The binder covers a patch of the ribonuclease VapC from Hyphomicrobiales made up of a strand, the loops that follow it and the end of a nearby helix. The binder is a nanobody, numbered sequentially along its chain.

Target sequence: MAYLLDVSVVIALIDRTHIGHDAANLWFADARPRGWATCPIVENGVVRIMSQSSYPNAQASPAVVAAALQQLCRLPAHEFWPDGLSLTSSTLFDLQALSSAHHVTDMYLLGLAAAHDGKLATFDRRLRTEAVQNGPQHIEIIA

Starting nanobody: EVQLVESGGGLVQAGGSLRLSCVASGITISGKRMAWYRQPPGNERDWVATIGDSSKVYADSVKGRFTVSRDNAKNTLYLQMNSLEPEDTATYYCWDPRAKIWGQGTLVTVSS

Predicted starting complex, target first:
């Protein structure tokens, strides 16, 4: 069982001032030995979001954020899951079930977790799984 | 030195079958998540199949036609490809997501 970490979970692990920092690190200490993953969308998202001038917590330059992410990814049991899934051409996704723009990335990441026989780890208790085939089996909510 | 080496590619007629092998050395593949990807000419690398400890997952385009398996004694990953179509033409790669290594690839060409 491996966990694909969504963008917010990775940010919470890296950023001490994030409200979810303690919860993410407690969960990660237990989950990490089972296997954990990042993918291109998550890595790009972490660097972009934490380097925006509007980021409210421990904002830093893209280079500093990327270095912190690199150090996180050197921890044991890390996997990299390449992009190789198309939102528009895979029947894993039910595009008619998309209800809002901000769910699109979460749906894609859930599908990627399913494709790699893993679970998407997220803080979002409201994440809807109906747009991904077998979606409920592939989600991990961090309390 | 850790290596993944694919073999078994070649030219095959539509409707035919082919079995690809990926031999691992320097690492053990037993119980590990391993995957097959393919890169059609002029396109990006697409996911094909994943084999985990107890489960197998397939891309919709190959489901029912392709089977991923492994032989732990030979430290080898397999992709059995049946009912091949011209759209299956690609270079096929195995991927170890933990070690973060690709094989060199083996070319499959499906002719009409």
């Amino acid at each position: 069982m491996a966990y694909l970490l969504d963008v917010s979970v990775v940010i919470a692990l890296i950023d001490r001032t994030h409200i979810g920092h303690d919860a993410a690190n407690l969960w990660f200490a237990d989950a990490r030995p089972r296997g954990w993953a990042t993918c291109p969308i998550v890595e790009n998202g972490v660097v972009r979001i934490m380097s925006q001038s509007s980021y409210p917590n421990a904002q830093a330059s893209p280079a500093v954020v990327a270095a912190a992410l690199q150090q996180l990814c050197r921890l044991p049991a890390h996997e990299f899951w390449p992009d190789g899934l198309s939102l528009t051409s895979s029947t894993l996704f039910d595009l008619q079930a998309l209800s809002s723009a901000h769910h699109v990335t979460d749906m894609y990441l859930l599908g990627l977790a399913a494709a790699h026989d893993g679970k998407l780890a997220t803080f979002d208790r409201r994440l809807r799984t109906e747009a991904v085939q077998n979606g409920p089996q592939h989600i991990e909510i961090i309390a | 030195e850790v290596q993944l080496v694919e073999s078994g590619g070649g030219l095959v007629q539509a409707g035919g079958s082919l079995r690809l092998s990926c031999v691992a050395s320097g690492i053990t593949i037993s119980g590990k998540r391993m995957a097959w990807y393919r890169q059609p000419p002029g396109n990006e690398r697409d996911w094909v199949a994943t084999i985990g400890d107890s489960s197998k997952v397939y891309a919709d385009s190959v489901k029912g036609r392709f089977t991923v398996s492994r032989d732990n004694a030979k430290n080898t990953l397999y992709l059995q490809m049946n009912s091949l179509e011209p759209e299956d033409t690609a270079t096929y790669y195995c991927w170890d997501p933990r070690a973060k290594i690709w094989g060199q690839g083996t070319l499959v060409t499906v002719s009409s």

At the outset, the nanobody's CDR3 lies along the target's strand from His78 to Trp81, its framework covers Pro82, Gly84 and Leu85, and CDR2 meets Ala115, His116 and Asp117. Each step makes substitutions in the template, meaning the best design so far. All structures and outcomes here are computed, and none has been tested experimentally.

## Step 1: P97E

Does P97E make the predicted association less stable? Yes, far less. In CDR3, Pro97 rests against the target's Glu79 and makes a backbone hydrogen bond with Phe80. The variant has no reliable pose, plausibly because the new carboxylate and Glu79 repel each other.

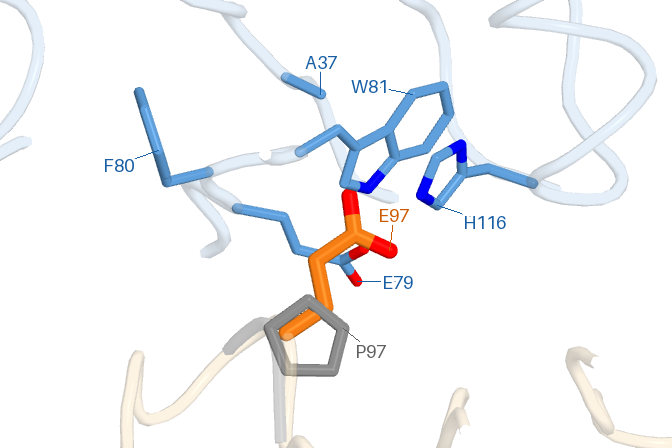
P97E overlaid on the earlier pose near the target's Glu79, Phe80 and Trp81, with the old side chain gray, the new one orange and target residues blue. Each close-up shows one of several predicted models, with close polar atoms joined by dashes; the discussion ignores those that don't recur across predictions.

## Step 2: R98H

Is R98H predicted to be beneficial, detrimental or neutral? Neutral. Arg98 in CDR3 touches the target's Ala77 and forms a salt bridge with Glu79, while histidine keeps only the Ala77 contact. The bridge seems dispensable, perhaps because the binder's Arg33 also pairs with Glu79. Arginine stays.

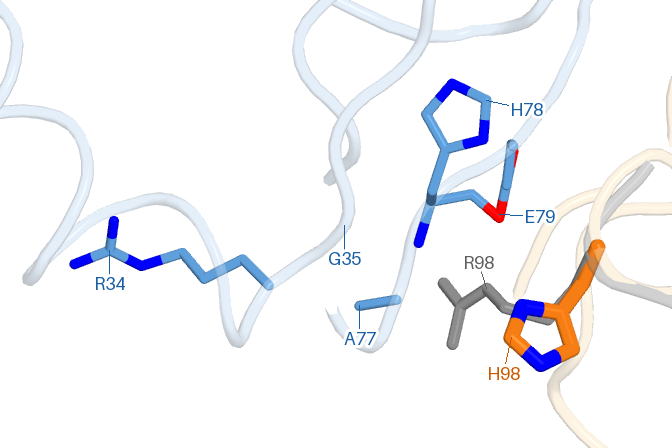
R98H beside the target's Ala77, His78 and Glu79.

## Step 3: V57I+P97I

In modelled binding, is V57I+P97I an improvement or a regression? An improvement, and it becomes the template. In CDR2, Val57 touches the target's Ala115 and Asp117, whereas the larger isoleucine meets Gly84, Ala115 and His116. Ile97 stays against Glu79 but lacks the backbone bond to Phe80.

The pose shifts too. The binder's Ser54 and Ser55 gain hydrogen bonds to Asp117 and the Ala115 backbone respectively, while its Tyr37 lets go of Pro82 and His116. Added nonpolar packing may help, but neither substitution can be credited alone.

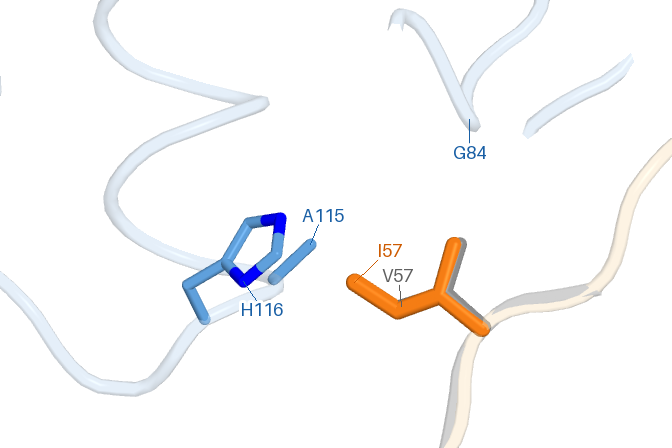
V57I near the target's Gly84, Ala115 and His116, with the old binder overlaid on the new pose.

## Step 4: S55T

True or false: S55T changes predicted binding very little. True. Ser55 in CDR2 hydrogen-bonds to the backbone of the target's Ala115, and threonine packs against that residue instead. The binder's Ser54 also loses its bond to Asp117. The exchange appears to be even, and the template is unchanged.

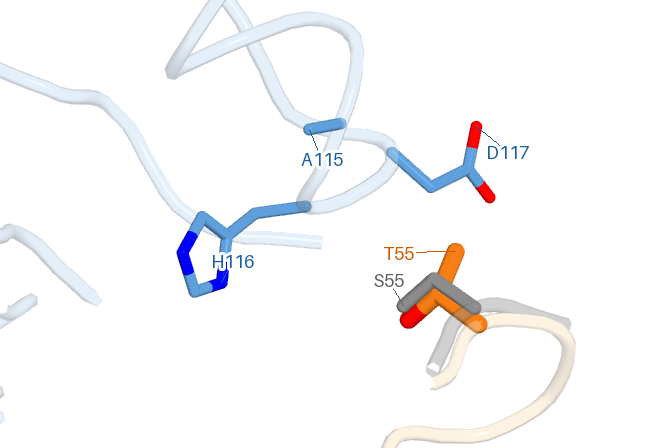
S55T beside the target's Ala115, His116 and Asp117.

## Step 5: I57D+K100R

Does I57D+K100R destabilize the modelled complex? Yes, severely, and no dependable pose emerges. In the template, Ile57 covers the target's Gly84, Ala115 and His116, and Lys100 in CDR3 hydrogen-bonds to His78. Placing aspartate on a largely nonpolar spot near the target's Asp117 is a likely cost, although this step cannot separate the two substitutions.

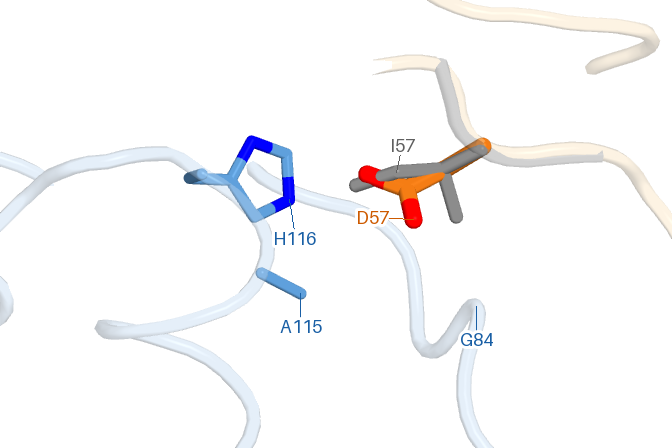
I57D overlaid on the earlier pose, by the target's Gly84, Ala115 and His116.

## Step 6: I97F

Which describes the computed effect of I97F: beneficial, detrimental or neutral? Beneficial, so Phe97 enters the template. Ile97 touches only the target's Glu79. Phenylalanine reaches Trp81, Pro82 and His116 as well, and the backbone bond to Phe80 returns.

The pose moves, restoring the binder's Tyr37 contact with Pro82 and its Trp47 backbone bond with Gly84. The aromatic ring probably fills the space between strand and helix, where the target offers rings of its own to pack against.

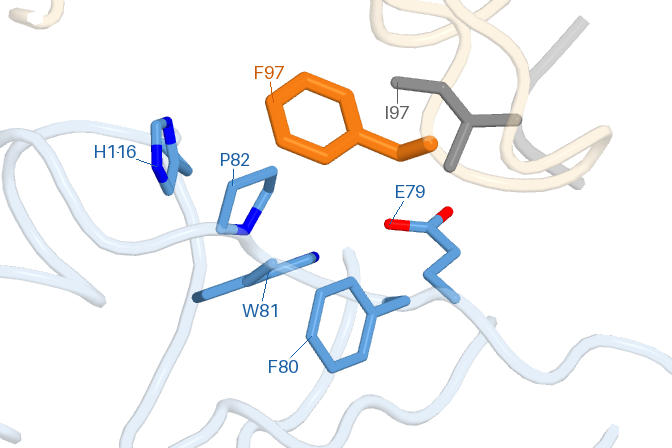
I97F among the target's Glu79, Phe80, Trp81, Pro82 and His116.

## Step 7: S55T+K100R

Is S55T+K100R a predicted gain or a setback? A setback. Thr55 keeps the hydrogen bond that serine now makes to the target's Asp117 and adds some packing. Lys100 bonds to His78 and lies along His78, Glu79 and Phe80, but arginine retains only Phe80. Since S55T was neutral on an earlier template, suspicion falls on K100R, without proof from this pair.

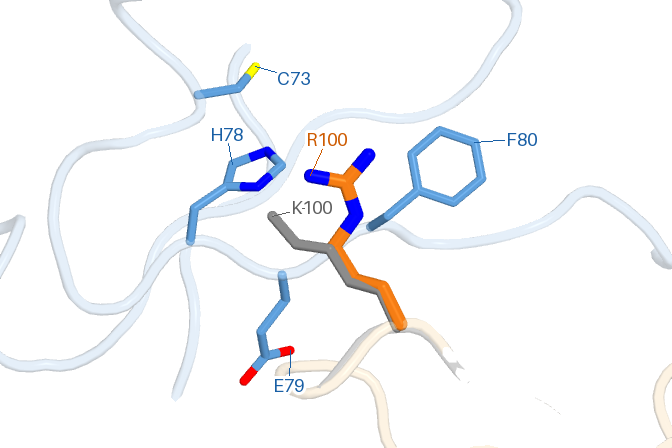
K100R near the target's His78, Glu79 and Phe80.

## Step 8: S54T

True or false: S54T leaves computed binding much as it is. True. In this pose, neither serine nor threonine at this CDR2 position holds a lasting contact with the target, so the extra methyl group presumably has little to affect. Serine stays.

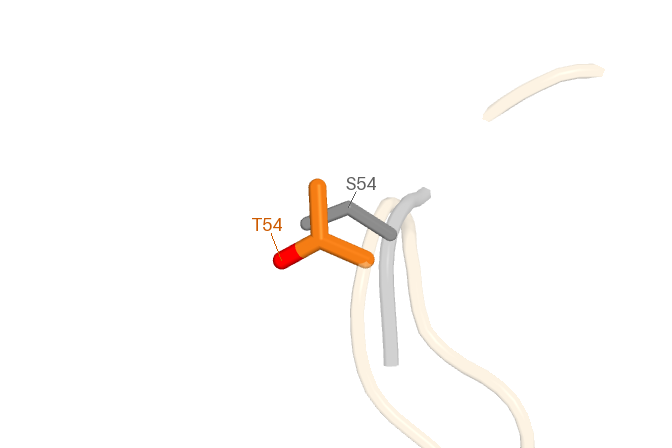
S54T, with no target residue close enough to draw.

## Step 9: Y58L

Does Y58L make the predicted association less stable? No, it becomes more stable, and Leu58 is carried forward. Neither side chain at this CDR2 position touches the target consistently. Elsewhere, the binder's Ser55 gains packing on Asp117, and its Arg98 loses packing on Glu79. These small changes do not explain the gain.

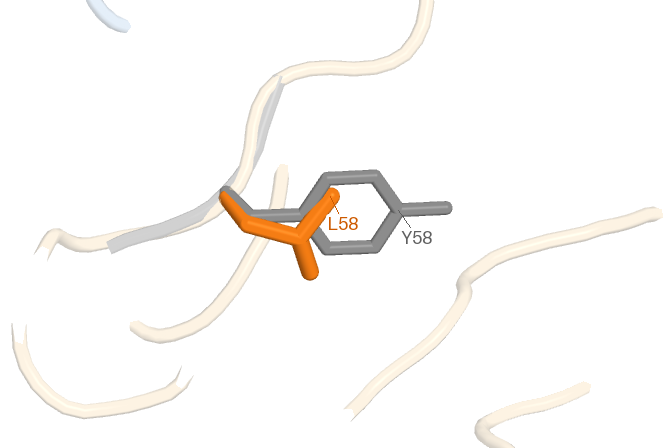
Y58L, with no target residue near enough to show.

## Step 10: I57Q

Is I57Q expected to help, harm or make no difference? It harms predicted binding greatly. Ile57 now sits against the target's Ala115 and Asp117, and with glutamine there is no trustworthy pose. Glutamine is uncharged, so this result and the aspartate variant together suggest that polarity itself suits the position poorly.

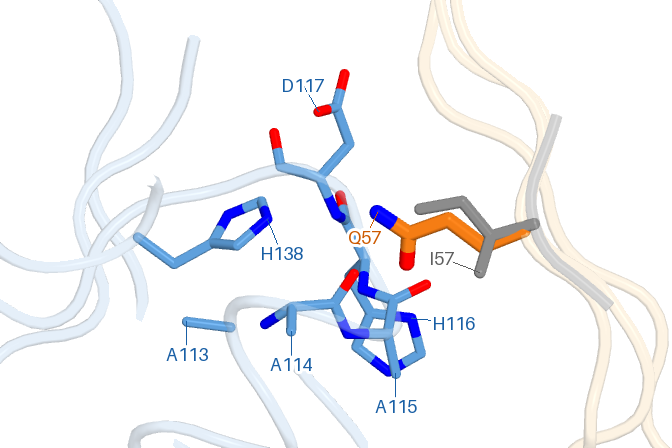
I57Q overlaid on the earlier pose, near the target's Ala115, His116 and Asp117.

## Step 11: T50L

For modelled binding, is T50L an improvement or a regression? A large regression. Thr50 in CDR2 both touches and hydrogen-bonds to the target's His116, while leucine can only touch it. The binder's Trp47 also loses His116 and its Ser55 loses Asp117, although Arg33 and Arg98 gain packing on Glu79. Leucine probably crowds this spot as well as removing a useful hydroxyl.

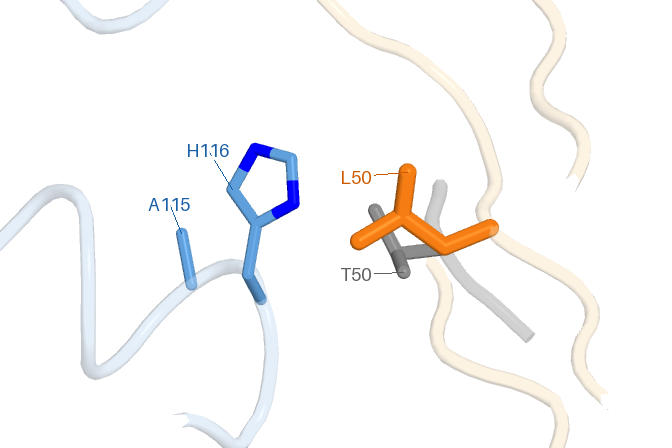
T50L next to the target's Ala115 and His116.

## Step 12: K100M

True or false: K100M has little effect on predicted binding. False; binding deteriorates. Methionine still lies against the target's His78 and Phe80, but gives up lysine's hydrogen bond to His78 and its contact with Glu79. The binder's Arg98 also loses its salt bridge to Glu79. A similar shape is apparently not enough without the amino group.

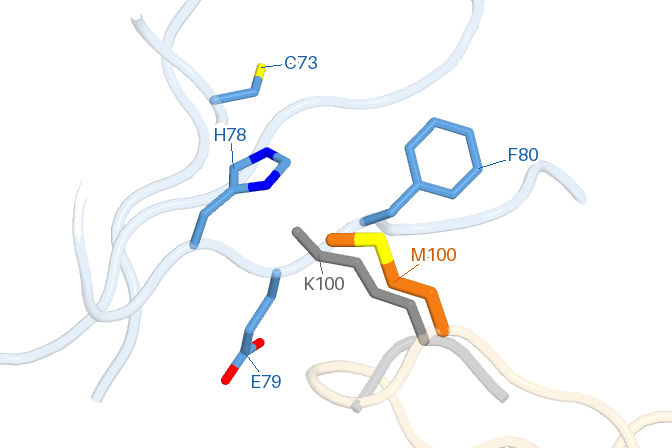
K100M by the target's His78, Glu79 and Phe80.

## Step 13: F97N

Does F97N weaken the computed association? Yes. Asparagine keeps the contact with the target's Glu79 and bonds to the Phe80 backbone, but does not reach Trp81, Pro82 or His116. The pose shifts, and the binder's Tyr37 contact with Pro82 and Trp47 bond with Gly84 disappear. A small polar group seems unable to replace the ring's packing.

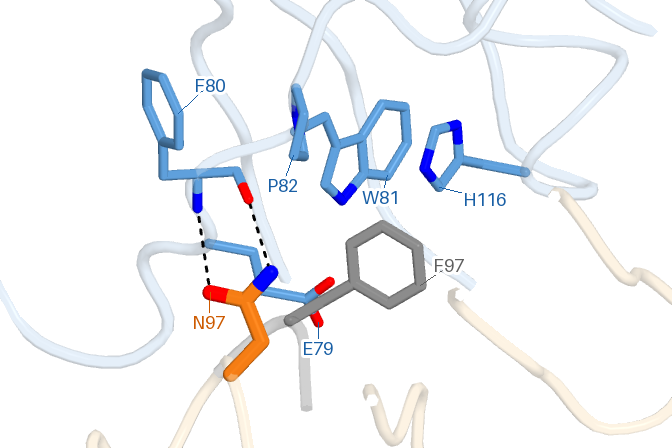
F97N among the target's Glu79, Phe80, Trp81, Pro82 and His116.

## Step 14: S55N

Is S55N beneficial, detrimental or neutral in the prediction? Neutral. Like serine, asparagine touches and hydrogen-bonds to the target's Asp117, and it adds a bond through its own backbone. The binder's Asp53 gains bonds to Met1 and Asp117. These extras bring no clear benefit, perhaps because water competes for them, and Ser55 remains.

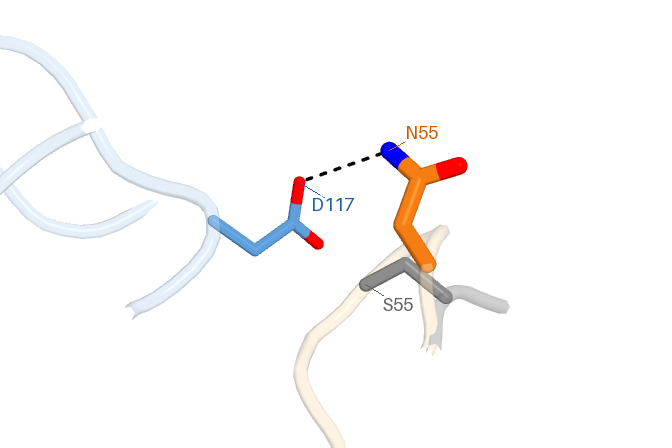
S55N beside the target's Asp117.

## Step 15: K100R

Is K100R alone a predicted improvement or a regression? A regression. Arginine again keeps only the target's Phe80, losing lysine's contacts with His78 and Glu79. With the charge preserved, the result suggests that the slim shape and placement of lysine's tip matter.

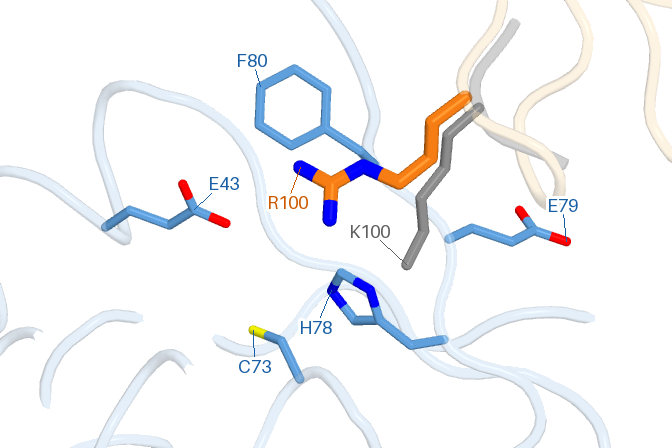
K100R alongside the target's His78, Glu79 and Phe80.

## What this target wants

The best design carries V57I+Y58L+P97F. It is predicted to bind far better than the starting nanobody, with a confidently modelled interface.

Final nanobody: EVQLVESGGGLVQAGGSLRLSCVASGITISGKRMAWYRQPPGNERDWVATIGDSSKILADSVKGRFTVSRDNAKNTLYLQMNSLEPEDTATYYCWDFRAKIWGQGTLVTVSS

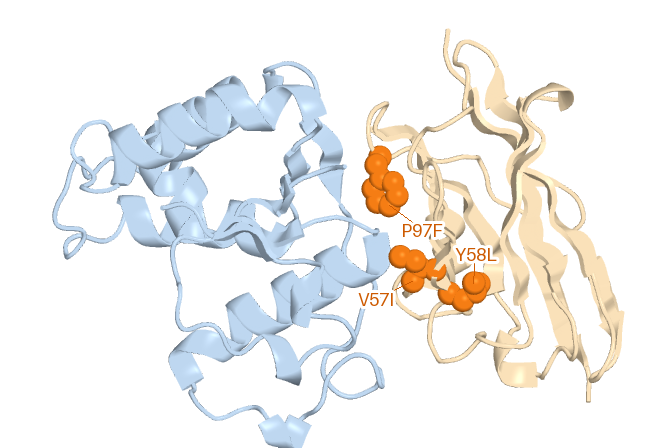
The final complex, with the target pale blue, the binder pale orange and the side chains that differ from the start as orange spheres.

Along the target's strand, the predictions favor an aromatic ring at binder position 97, reaching Trp81, Pro82 and His116, and lysine at 100, bonding to His78. At the helix end, they favor a branched nonpolar residue at 57 against Ala115 and a small hydrogen-bonding threonine at 50 against His116. Leucine is preferred to tyrosine at 58, for reasons that remain unclear.

The binder's Arg33, Tyr37, Trp47, Asp60, Trp95 and Trp102 supply much of the remaining interface, but are never varied. Positions 54, 55 and 98 tolerate the alternatives tried. The predictions argue against glutamate or asparagine at 97, polar side chains at 57, leucine at 50, and arginine or methionine at 100.